Mutational analysis of a minibinder against a DUF4124 protein

The target was a DUF4124 domain-containing protein from Noviherbaspirillum, possibly a single domain of it, and the binder was an 86-residue miniprotein.

Target sequence: MRTLLFSLTALLLCASGSSHAVYRCDADGKTSYSDQPCANARKLDITAAPPDAASNARRIEKEVADGKKQLQKLEADRQKQDAEAGRQRQRAARQQAALDKRCSSLERRQRLANEDAAAASGKAFDKARKKAGRANEAYEQECGDAKRVRPMQAS

Starting binder sequence: SNFSPEQLYAFYRIVRENGEDLLAALDFIIRQFKRNAGLNISDEEIKKLLAEIEAKGPEKIIILAITGDSLLIKFEDGTAYILEKQ

Here is the predicted structure of the unmutated complex.
């Protein structure tokens, strides 16, 4: 649904003179209407009021009021959708930043545990290897490349 | 000279019922409403509105409503245009 709203502040002035005609002017194959007579103008008499002008005025005022309400609702709905989309993008960005921070920490722990295992000997060797294995698994479980990049090729 | 909202509506009805040029009539009506309500809209904005009405088809207007401070044009497809005094 596409709507344009034109709103301007204006100074209201009382007008005199209520009986007028509109002139139809045809020139170069184009029709125009004016309150000023032109060469070969055709006069349209618009001074006759409709028989139930008061009933018509109430209907017209209702239609204008209903149209204004519809436009306000559409603008409010659009603003709500834009705000919700913005909040969703912010939540996604915060979740990604938290994952990046967590994965940087797990990567450091993985490197340190692997270095300790590479340097260990004797009885300490088995313990250091198991600790490195757990650190490697923790990193892969939370930070595997597919979880930190665009979706993988179709599977 | 100033035309009342009722006179502008009567003019619109005459043009529509006689199959005359509705777009030319709306040009006159919008400019009269701008003058009467004292709107500060530009000639370019009026031309843009008229171009949009032309593209939709002025014969597809289902409501033309004019008061002292508002002009509403509503089309069959549900789109509407409002000019109003603020």
């Amino acid at each position: 649904m596409r709507t344009l709203l034109f709103s301007l502040t204006a100074l209201l002035l009382c007008a005199s003179g209520s009986s007028h005609a509109v002139y139809r002017c045809d020139a170069d194959g184009k029709t125009s209407y004016s309150d000023q007579p032109c060469a070969n103008a055709r006069k349209l008499d618009i001074t006759a009021a409709p028989p139930d002008a008061a009933s018509n005025a109430r209907r017209i005022e209702k239609e204008v009021a209903d149209g204004k309400k519809q436009l306000q609702k559409l603008e409010a709905d659009r603003q709500k959708q834009d705000a919700e989309a913005g909040r969703q993008r912010q939540r996604a960005a915060r979740q990604q930043a938290a994952l990046d921070k967590r994965c940087s920490s797990l990567e450091r722990r993985q490197r340190l545990a692997n270095e300790d295992a590479a340097a260990a000997s004797g009885k300490a060797f088995d313990k250091a290897r198991k600790k490195a294995g757990r650190a490697n698994e923790a990193y892969e479980q939370e930070c595997g490349d597919a979880k930190r990049v665009r979706p993988m090729q179709a599977s | 000279s100033n035309f009342s909202p009722e006179q502008l509506y009567a003019f619109y009805r005459i043009v529509r019922e006689n199959g005359e040029d509705l777009l030319a009539a709306l040009d006159f009506i919008i400019r009269q409403f701008k003058r009467n309500a004292g709107l500060n809209i530009s000639d370019e904005e009026i031309k843009k509105l008229l171009a949009e009405i032309e593209a939709k088809g002025p014969e597809k207007i289902i409501i033309l409503a004019i008061t002292g401070d508002s002009l509403l044009i509503k089309f069959e497809d549900g789109t509407a245009y409002i000019l109003e005094k603020q």

The site on the target comprised a region of short strands and loops, roughly His20 to Pro50, and a helical stretch from Asn56 to Leu71. All structures and outcomes here were computational predictions, not laboratory measurements. Each variant was made from the best design so far, the incumbent, and compared with it. Mutations always refer to the binder.

1. Ala10Gln lengthened a first-helix residue that had no steady contact with the target. The calculation showed no real preference, and the starting design remained the incumbent. Gln10 only grazed target Ala48 and Pro50, while binder Leu72 picked up target Gly67. These additions were apparently too marginal to matter.

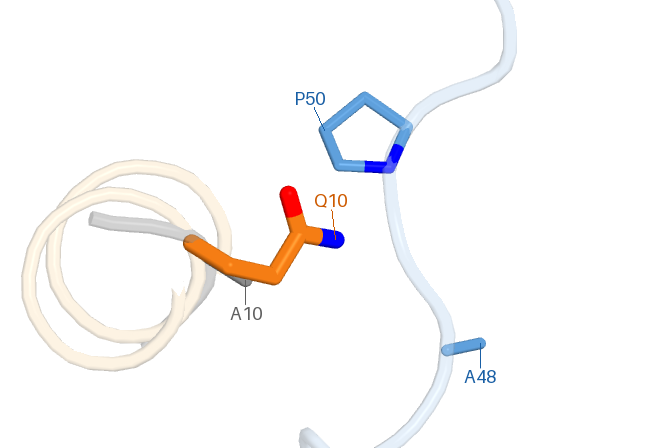
Ala10Gln is shown near target Ala48 and Pro50, with the old side chain gray, the new one orange and target residues blue. Throughout, dashed lines are the polar contacts of just the one model drawn; the text follows the consensus of the predictions, so the two can differ.

2. Leu39Ile + Glu52Asp altered a loop leucine that lay against target Leu8 and a third-helix glutamate with no lasting partner. The variant ranked about level and was not adopted. Neither new residue engaged the target, the pose shifted, and binder Leu72 met target Glu63. The Leu8 contact therefore seemed dispensable.

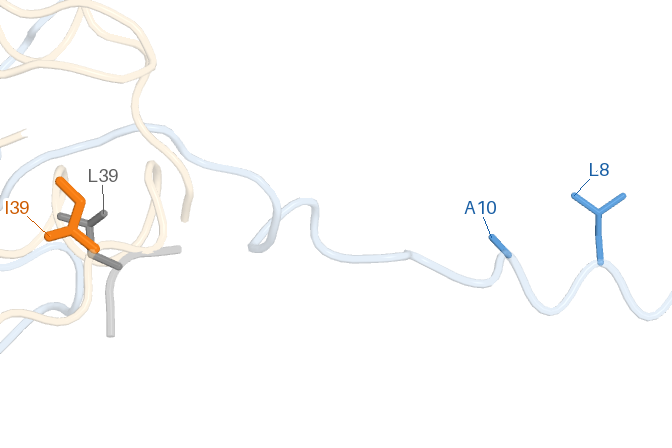
Leu39Ile is shown with target Leu8 and Ala10.

3. Phe11Val + Ala80Ile changed two hydrophobic residues. Phe11, in the first helix, had packed against target Val22, Tyr33, Leu44 and Ile46; Ala80, in the third strand, had brushed target Arg2, Thr3 and Leu71. The calculation favored this variant, which became the incumbent. Val11 retained only Val22 and Ile80 had no steady partner, but binder Ala10 now reached target Ile46 and binder Ile14 reached target Leu44. Removing the ring may have let the helix settle closer, although the two mutations were not tested separately.

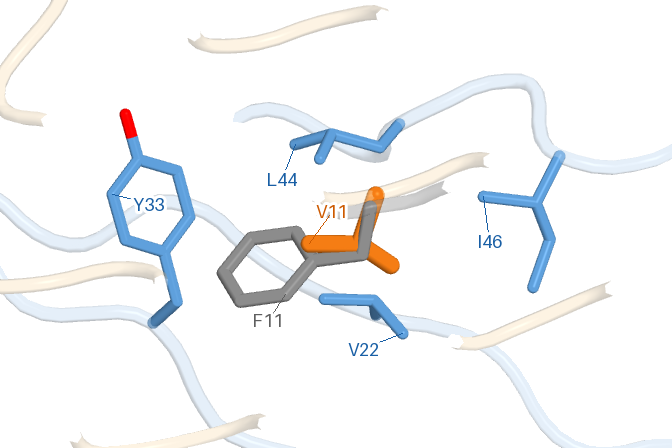
Phe11Val is shown with target Val22, Tyr33, Leu44 and Ile46.

4. Leu72Lys + Gln86Leu replaced a second-strand leucine that lightly touched target Glu63 and the terminal glutamine, which had no steady contact. This pair was disfavored and discarded. The pose moved, and neither new side chain held the target; Lys72 formed no salt bridge with Glu63. Losing a nonpolar surface on the sheet may have been the cost, but the contacts did not establish this.

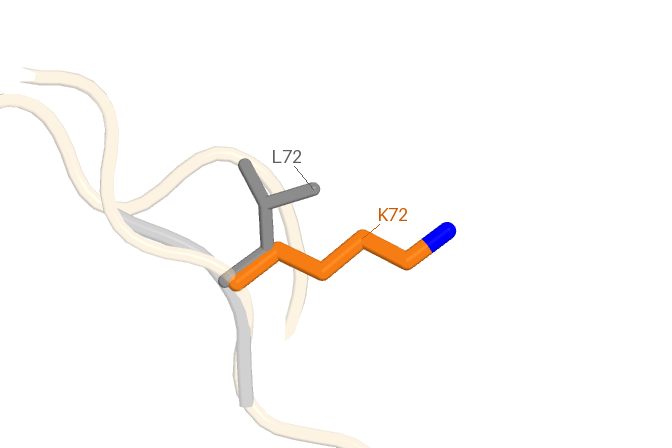
Leu72Lys is shown with the old binder laid onto the new pose, with no target residue near enough to draw.

5. Gln7Trp + Gly38Trp placed large rings at a first-helix position that rested on target Ile46 and at a loop position without a target partner. The calculation disfavored the result, so the incumbent stood. Trp7 contacted target His20 and Ile46, Trp38 found no partner, and binder Thr67 gained target Glu61. However, binder Phe3 and Ala10 both lost Ile46. Trp7 may have crowded out its neighbors, or the loop may have needed the flexibility of glycine.

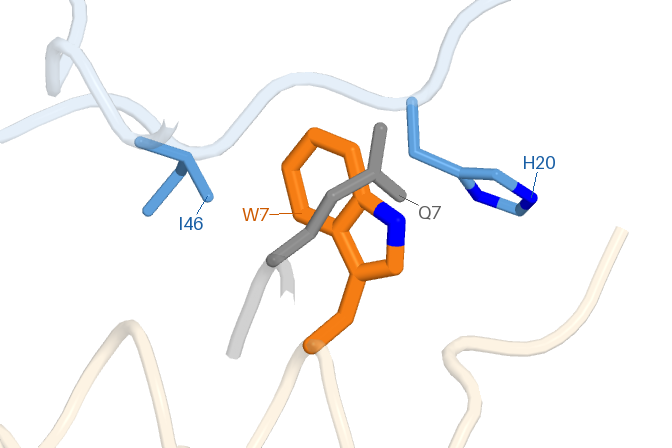
Gln7Trp is shown with target His20 and Ile46.

6. Glu6Tyr + Asn40Glu changed a first-helix glutamate that skimmed target Ala53 and a loop asparagine that made no steady contact. The ranking was essentially unchanged, and neither mutation was kept. Tyr6 likewise only skimmed Ala53 and Glu40 remained unengaged, consistent with an interface that had hardly changed.

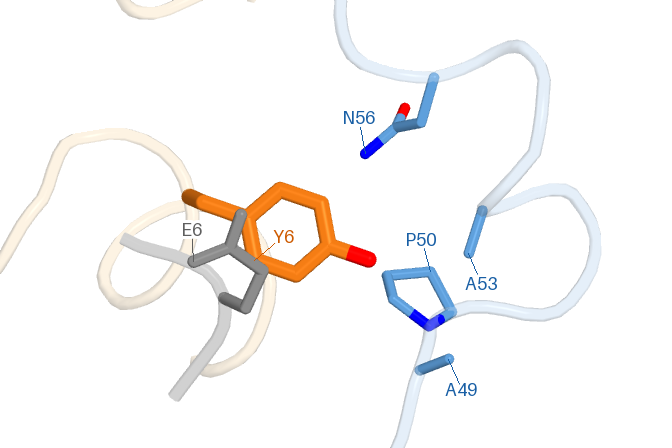
Glu6Tyr is shown with target Ala49, Pro50, Ala53 and Asn56.

7. Ala10Gln + Ile82Leu came next. In the incumbent, Ala10 lay against target Ile46 and Pro50, while Ile82, in the third strand, just reached target Val64. The variant was favored by the calculation, and both mutations were carried forward. Gln10 kept Ile46, Leu82 packed against target Lys68 and Leu71, and binder Ile80 also gained Leu71. Leucine branches farther from the backbone than isoleucine, which may have suited Leu71 and the aliphatic stem of Lys68. Ala10Gln had been neutral alone, but in a different background, so the credit could not be assigned firmly.

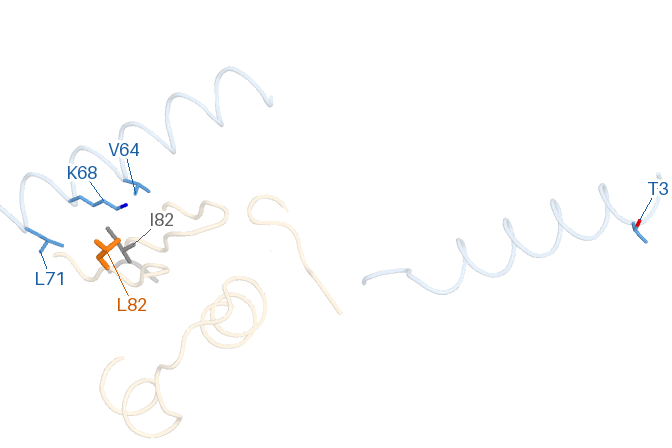
Ile82Leu is shown with target Thr3, Val64, Lys68 and Leu71.

8. Ala25Asp + Ile63Ser introduced polar groups at a second-helix alanine touching target Tyr33 and a first-strand isoleucine at the edge of target Glu63. Neither design was clearly preferred, and the incumbent was retained. Asp25 still lay against Tyr33, Ser63 hydrogen-bonded to Glu63, and binder Ala65 also packed against that glutamate. The new bond may have done little more than replace bonds to water.

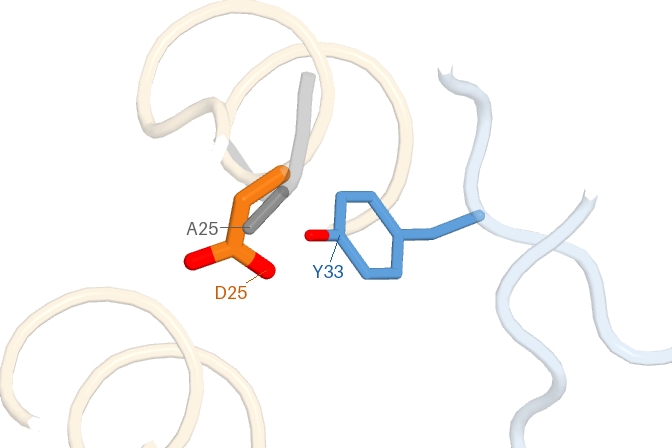
Ala25Asp is shown with target Tyr33.

9. Phe28Leu + Arg35Tyr altered the second helix, where Phe28 covered target Val22, Tyr33 and Ser34, and Arg35 formed a salt bridge with target Asp35. The outcome was about even, and the pair was set aside. Leu28 preserved the Val22 and Tyr33 contacts. Tyr35 had no steady partner, but binder Ser1 gained a backbone hydrogen bond to Asp35. Neither the ring at position 28 nor the salt bridge appeared essential.

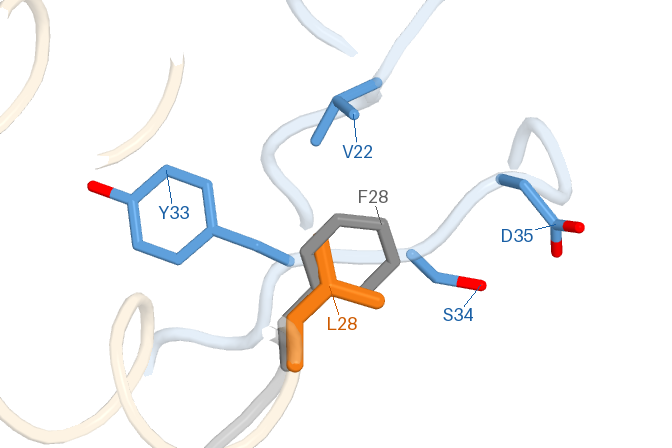
Phe28Leu is shown with target Val22, Tyr33, Ser34 and Asp35.

10. Ala25Phe + Ala65Ile enlarged two alanines. Ala25 sat against target Tyr33, and Ala65, in the first strand, lay at the fringe of target Ile60, Glu63 and Val64. The calculation strongly disfavored this variant, and it was dropped. No reliable pose emerged, so new contacts could not be assigned. Overcrowding at either position was plausible; position 25 had accepted aspartate, but phenylalanine is considerably bulkier.

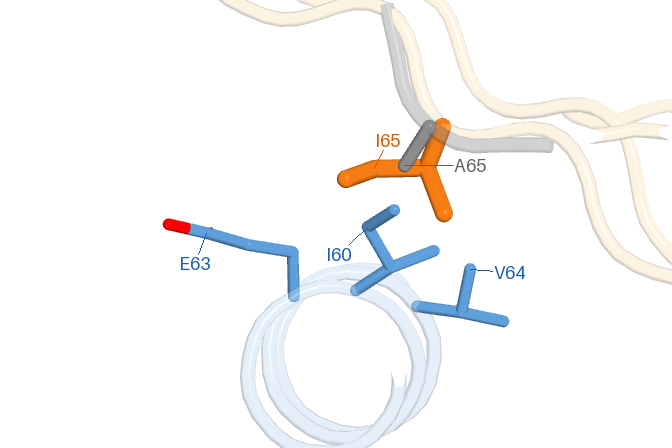
Ala65Ile is shown on the earlier design's pose, with target Ile60, Glu63 and Val64.

11. Gln10Ala + Ile80Ala restored two starting residues. Gln10 had contacted target Ile46, and Ile80 had rested on target Gln70 and Leu71. The reversion was disfavored, leaving the incumbent in place. Ala10 still touched Ile46, but Ala80 lost hold of the target helix and the pose shifted. A methyl group was probably too short at position 80, though a contribution from position 10 could not be excluded.

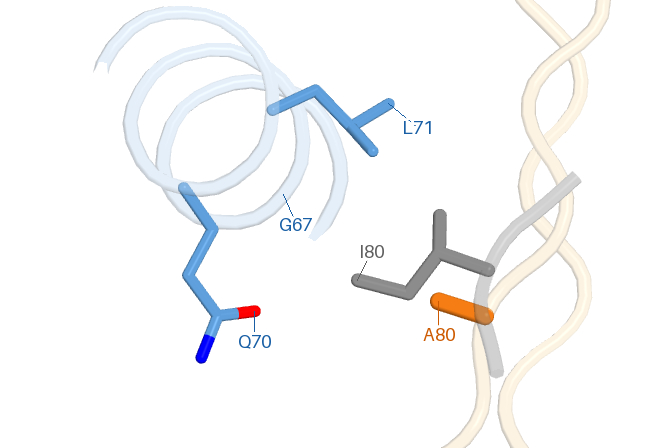
Ile80Ala is shown with target Gly67, Gln70 and Leu71.

12. Phe28Tyr + Glu84Asp added a hydroxyl to the ring on target Val22, Tyr33 and Ser34, and shortened the third-strand glutamate paired with target Lys68. The calculation was largely indifferent, and the incumbent stayed. Tyr28 kept those contacts and hydrogen-bonded to target Asp35, while Asp84 preserved the salt bridge. Binder Asn2 lost its backbone hydrogen bond to target His20, and binder Phe3 lost Asp35, so gains and losses may have canceled.

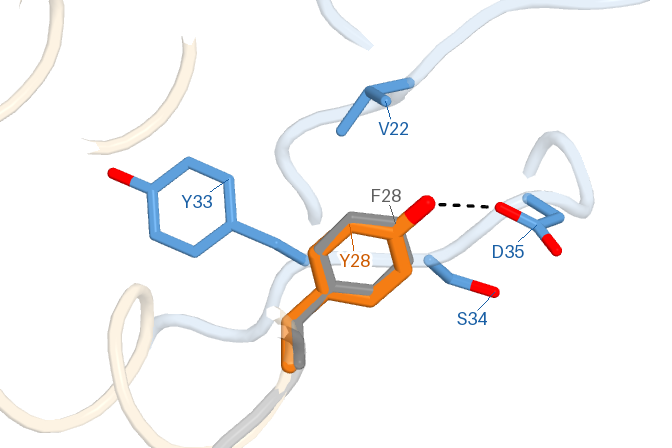
Phe28Tyr is shown with target Val22, Tyr33, Ser34 and Asp35.

13. Ser70Phe + Ile80Phe put aromatic rings on the second and third strands, where Ser70 had touched target Val64 and Ile80 had touched target Gln70 and Leu71. This combination was disfavored and went no further. Phe70 contacted target Ile60 and Val64, Phe80 contacted target Gly67 and Leu71, and binder Lys74 formed a salt bridge with target Glu63. Binder Leu72, however, lost Gly67. The rings may have propped the sheet away from the helix, although the contacts alone did not explain the result.

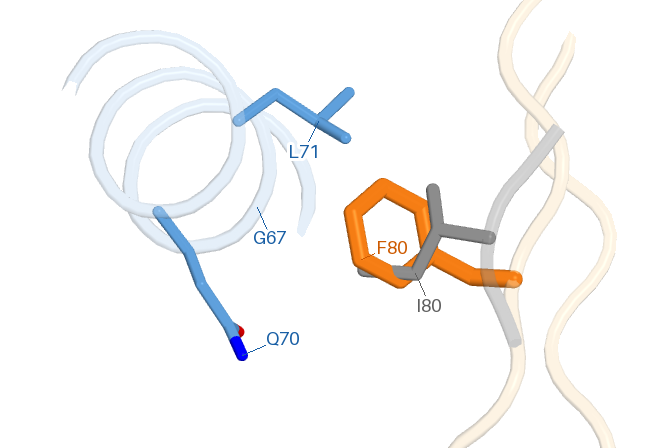
Ile80Phe is shown with target Gly67, Gln70 and Leu71.

14. Glu6Tyr was tried alone, replacing a glutamate that by then had no steady target contact. It was favored by the calculation and gave a new incumbent. Tyr6 lay against target Ala48, Ala49 and Pro50, a nonpolar loop segment better suited to a ring than to a carboxylate. The same mutation had brought no gain in variant 6. The intervening changes at positions 10 and 82 may have repositioned the helix, or Asn40Glu may have masked the benefit.

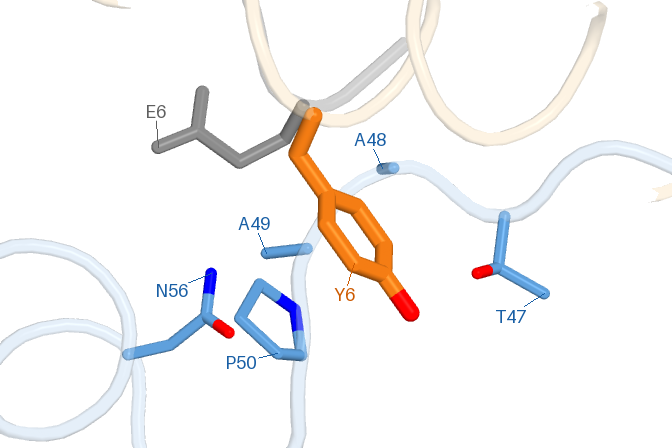
Glu6Tyr is shown with target Thr47, Ala48, Ala49, Pro50 and Asn56.

15. Ala24Leu + Phe28Asn changed two second-helix residues on target Tyr33, with Phe28 also covering target Val22 and Ser34. The variant was heavily disfavored and was not kept. In a shifted pose, Leu24 contacted target Thr31, while Asn28 touched Tyr33 and hydrogen-bonded to the Thr31 backbone. Binder Val11 and Gln32 gained contacts with Tyr33, but binder Phe3 gave up target His20, Ala21 and Ile46 and gained Ser34. Extra bulk at position 24, loss of hydrophobic cover at position 28, or both probably displaced the binder.

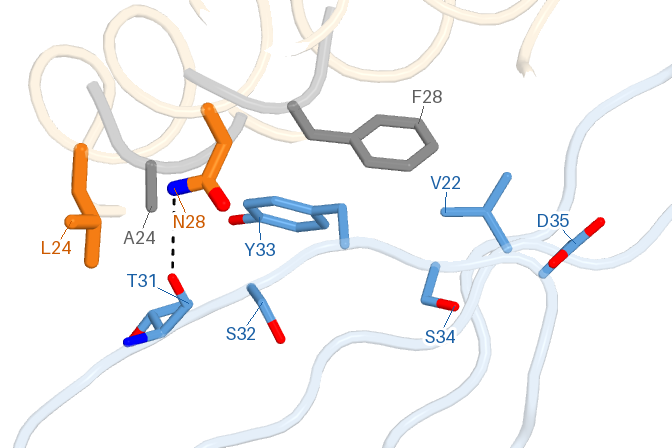
Ala24Leu + Phe28Asn is shown with target Val22, Thr31, Ser32, Tyr33, Ser34 and Asp35.

The best design overall was variant 14, carrying Glu6Tyr + Ala10Gln + Phe11Val + Ala80Ile + Ile82Leu. The calculation strongly favored it over the starting design and predicted its interface with confidence.

Final binder sequence: SNFSPYQLYQVYRIVRENGEDLLAALDFIIRQFKRNAGLNISDEEIKKLLAEIEAKGPEKIIILAITGDSLLIKFEDGTIYLLEKQ

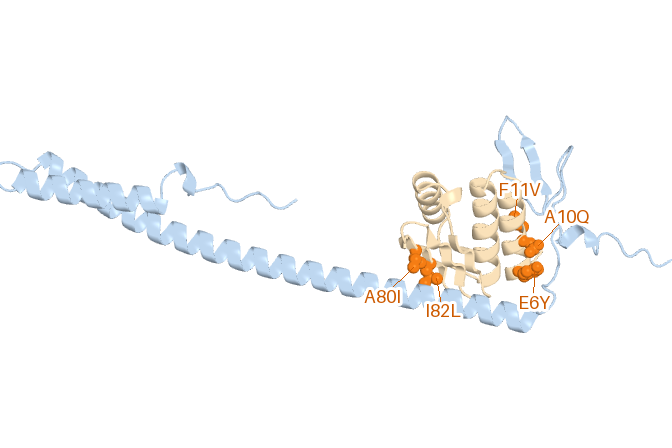
The final complex is shown with the target pale blue, the binder pale orange and side chains that differ from the start as orange spheres.

Against the target's strands and loops, the predictions favored close, largely nonpolar packing. Binder Phe3, Gln7, Gln10 and Ile14 surrounded target Ile46, a compact Val11 met target Val22, and Tyr6 covered target Ala48 to Pro50. Target Tyr33 was served by binder Val15, small residues at 24 and 25, and phenylalanine, leucine or tyrosine at 28. Binder Glu20, never varied, paired with target Arg24 and Arg42.

Against the target helix, the predictions favored medium aliphatic side chains: binder Leu72 on target Gly67, and Ile80 and Leu82 on target Leu71. Either acidic residue at binder position 84 could pair with target Lys68. Disfavored variants carried added bulk at binder positions 7, 24, 25, 38, 65 or 70, polar residues at 28 or 72, or alanine or phenylalanine at 80. Those changes were all tested in pairs, so they marked combinations to avoid more surely than individual residues.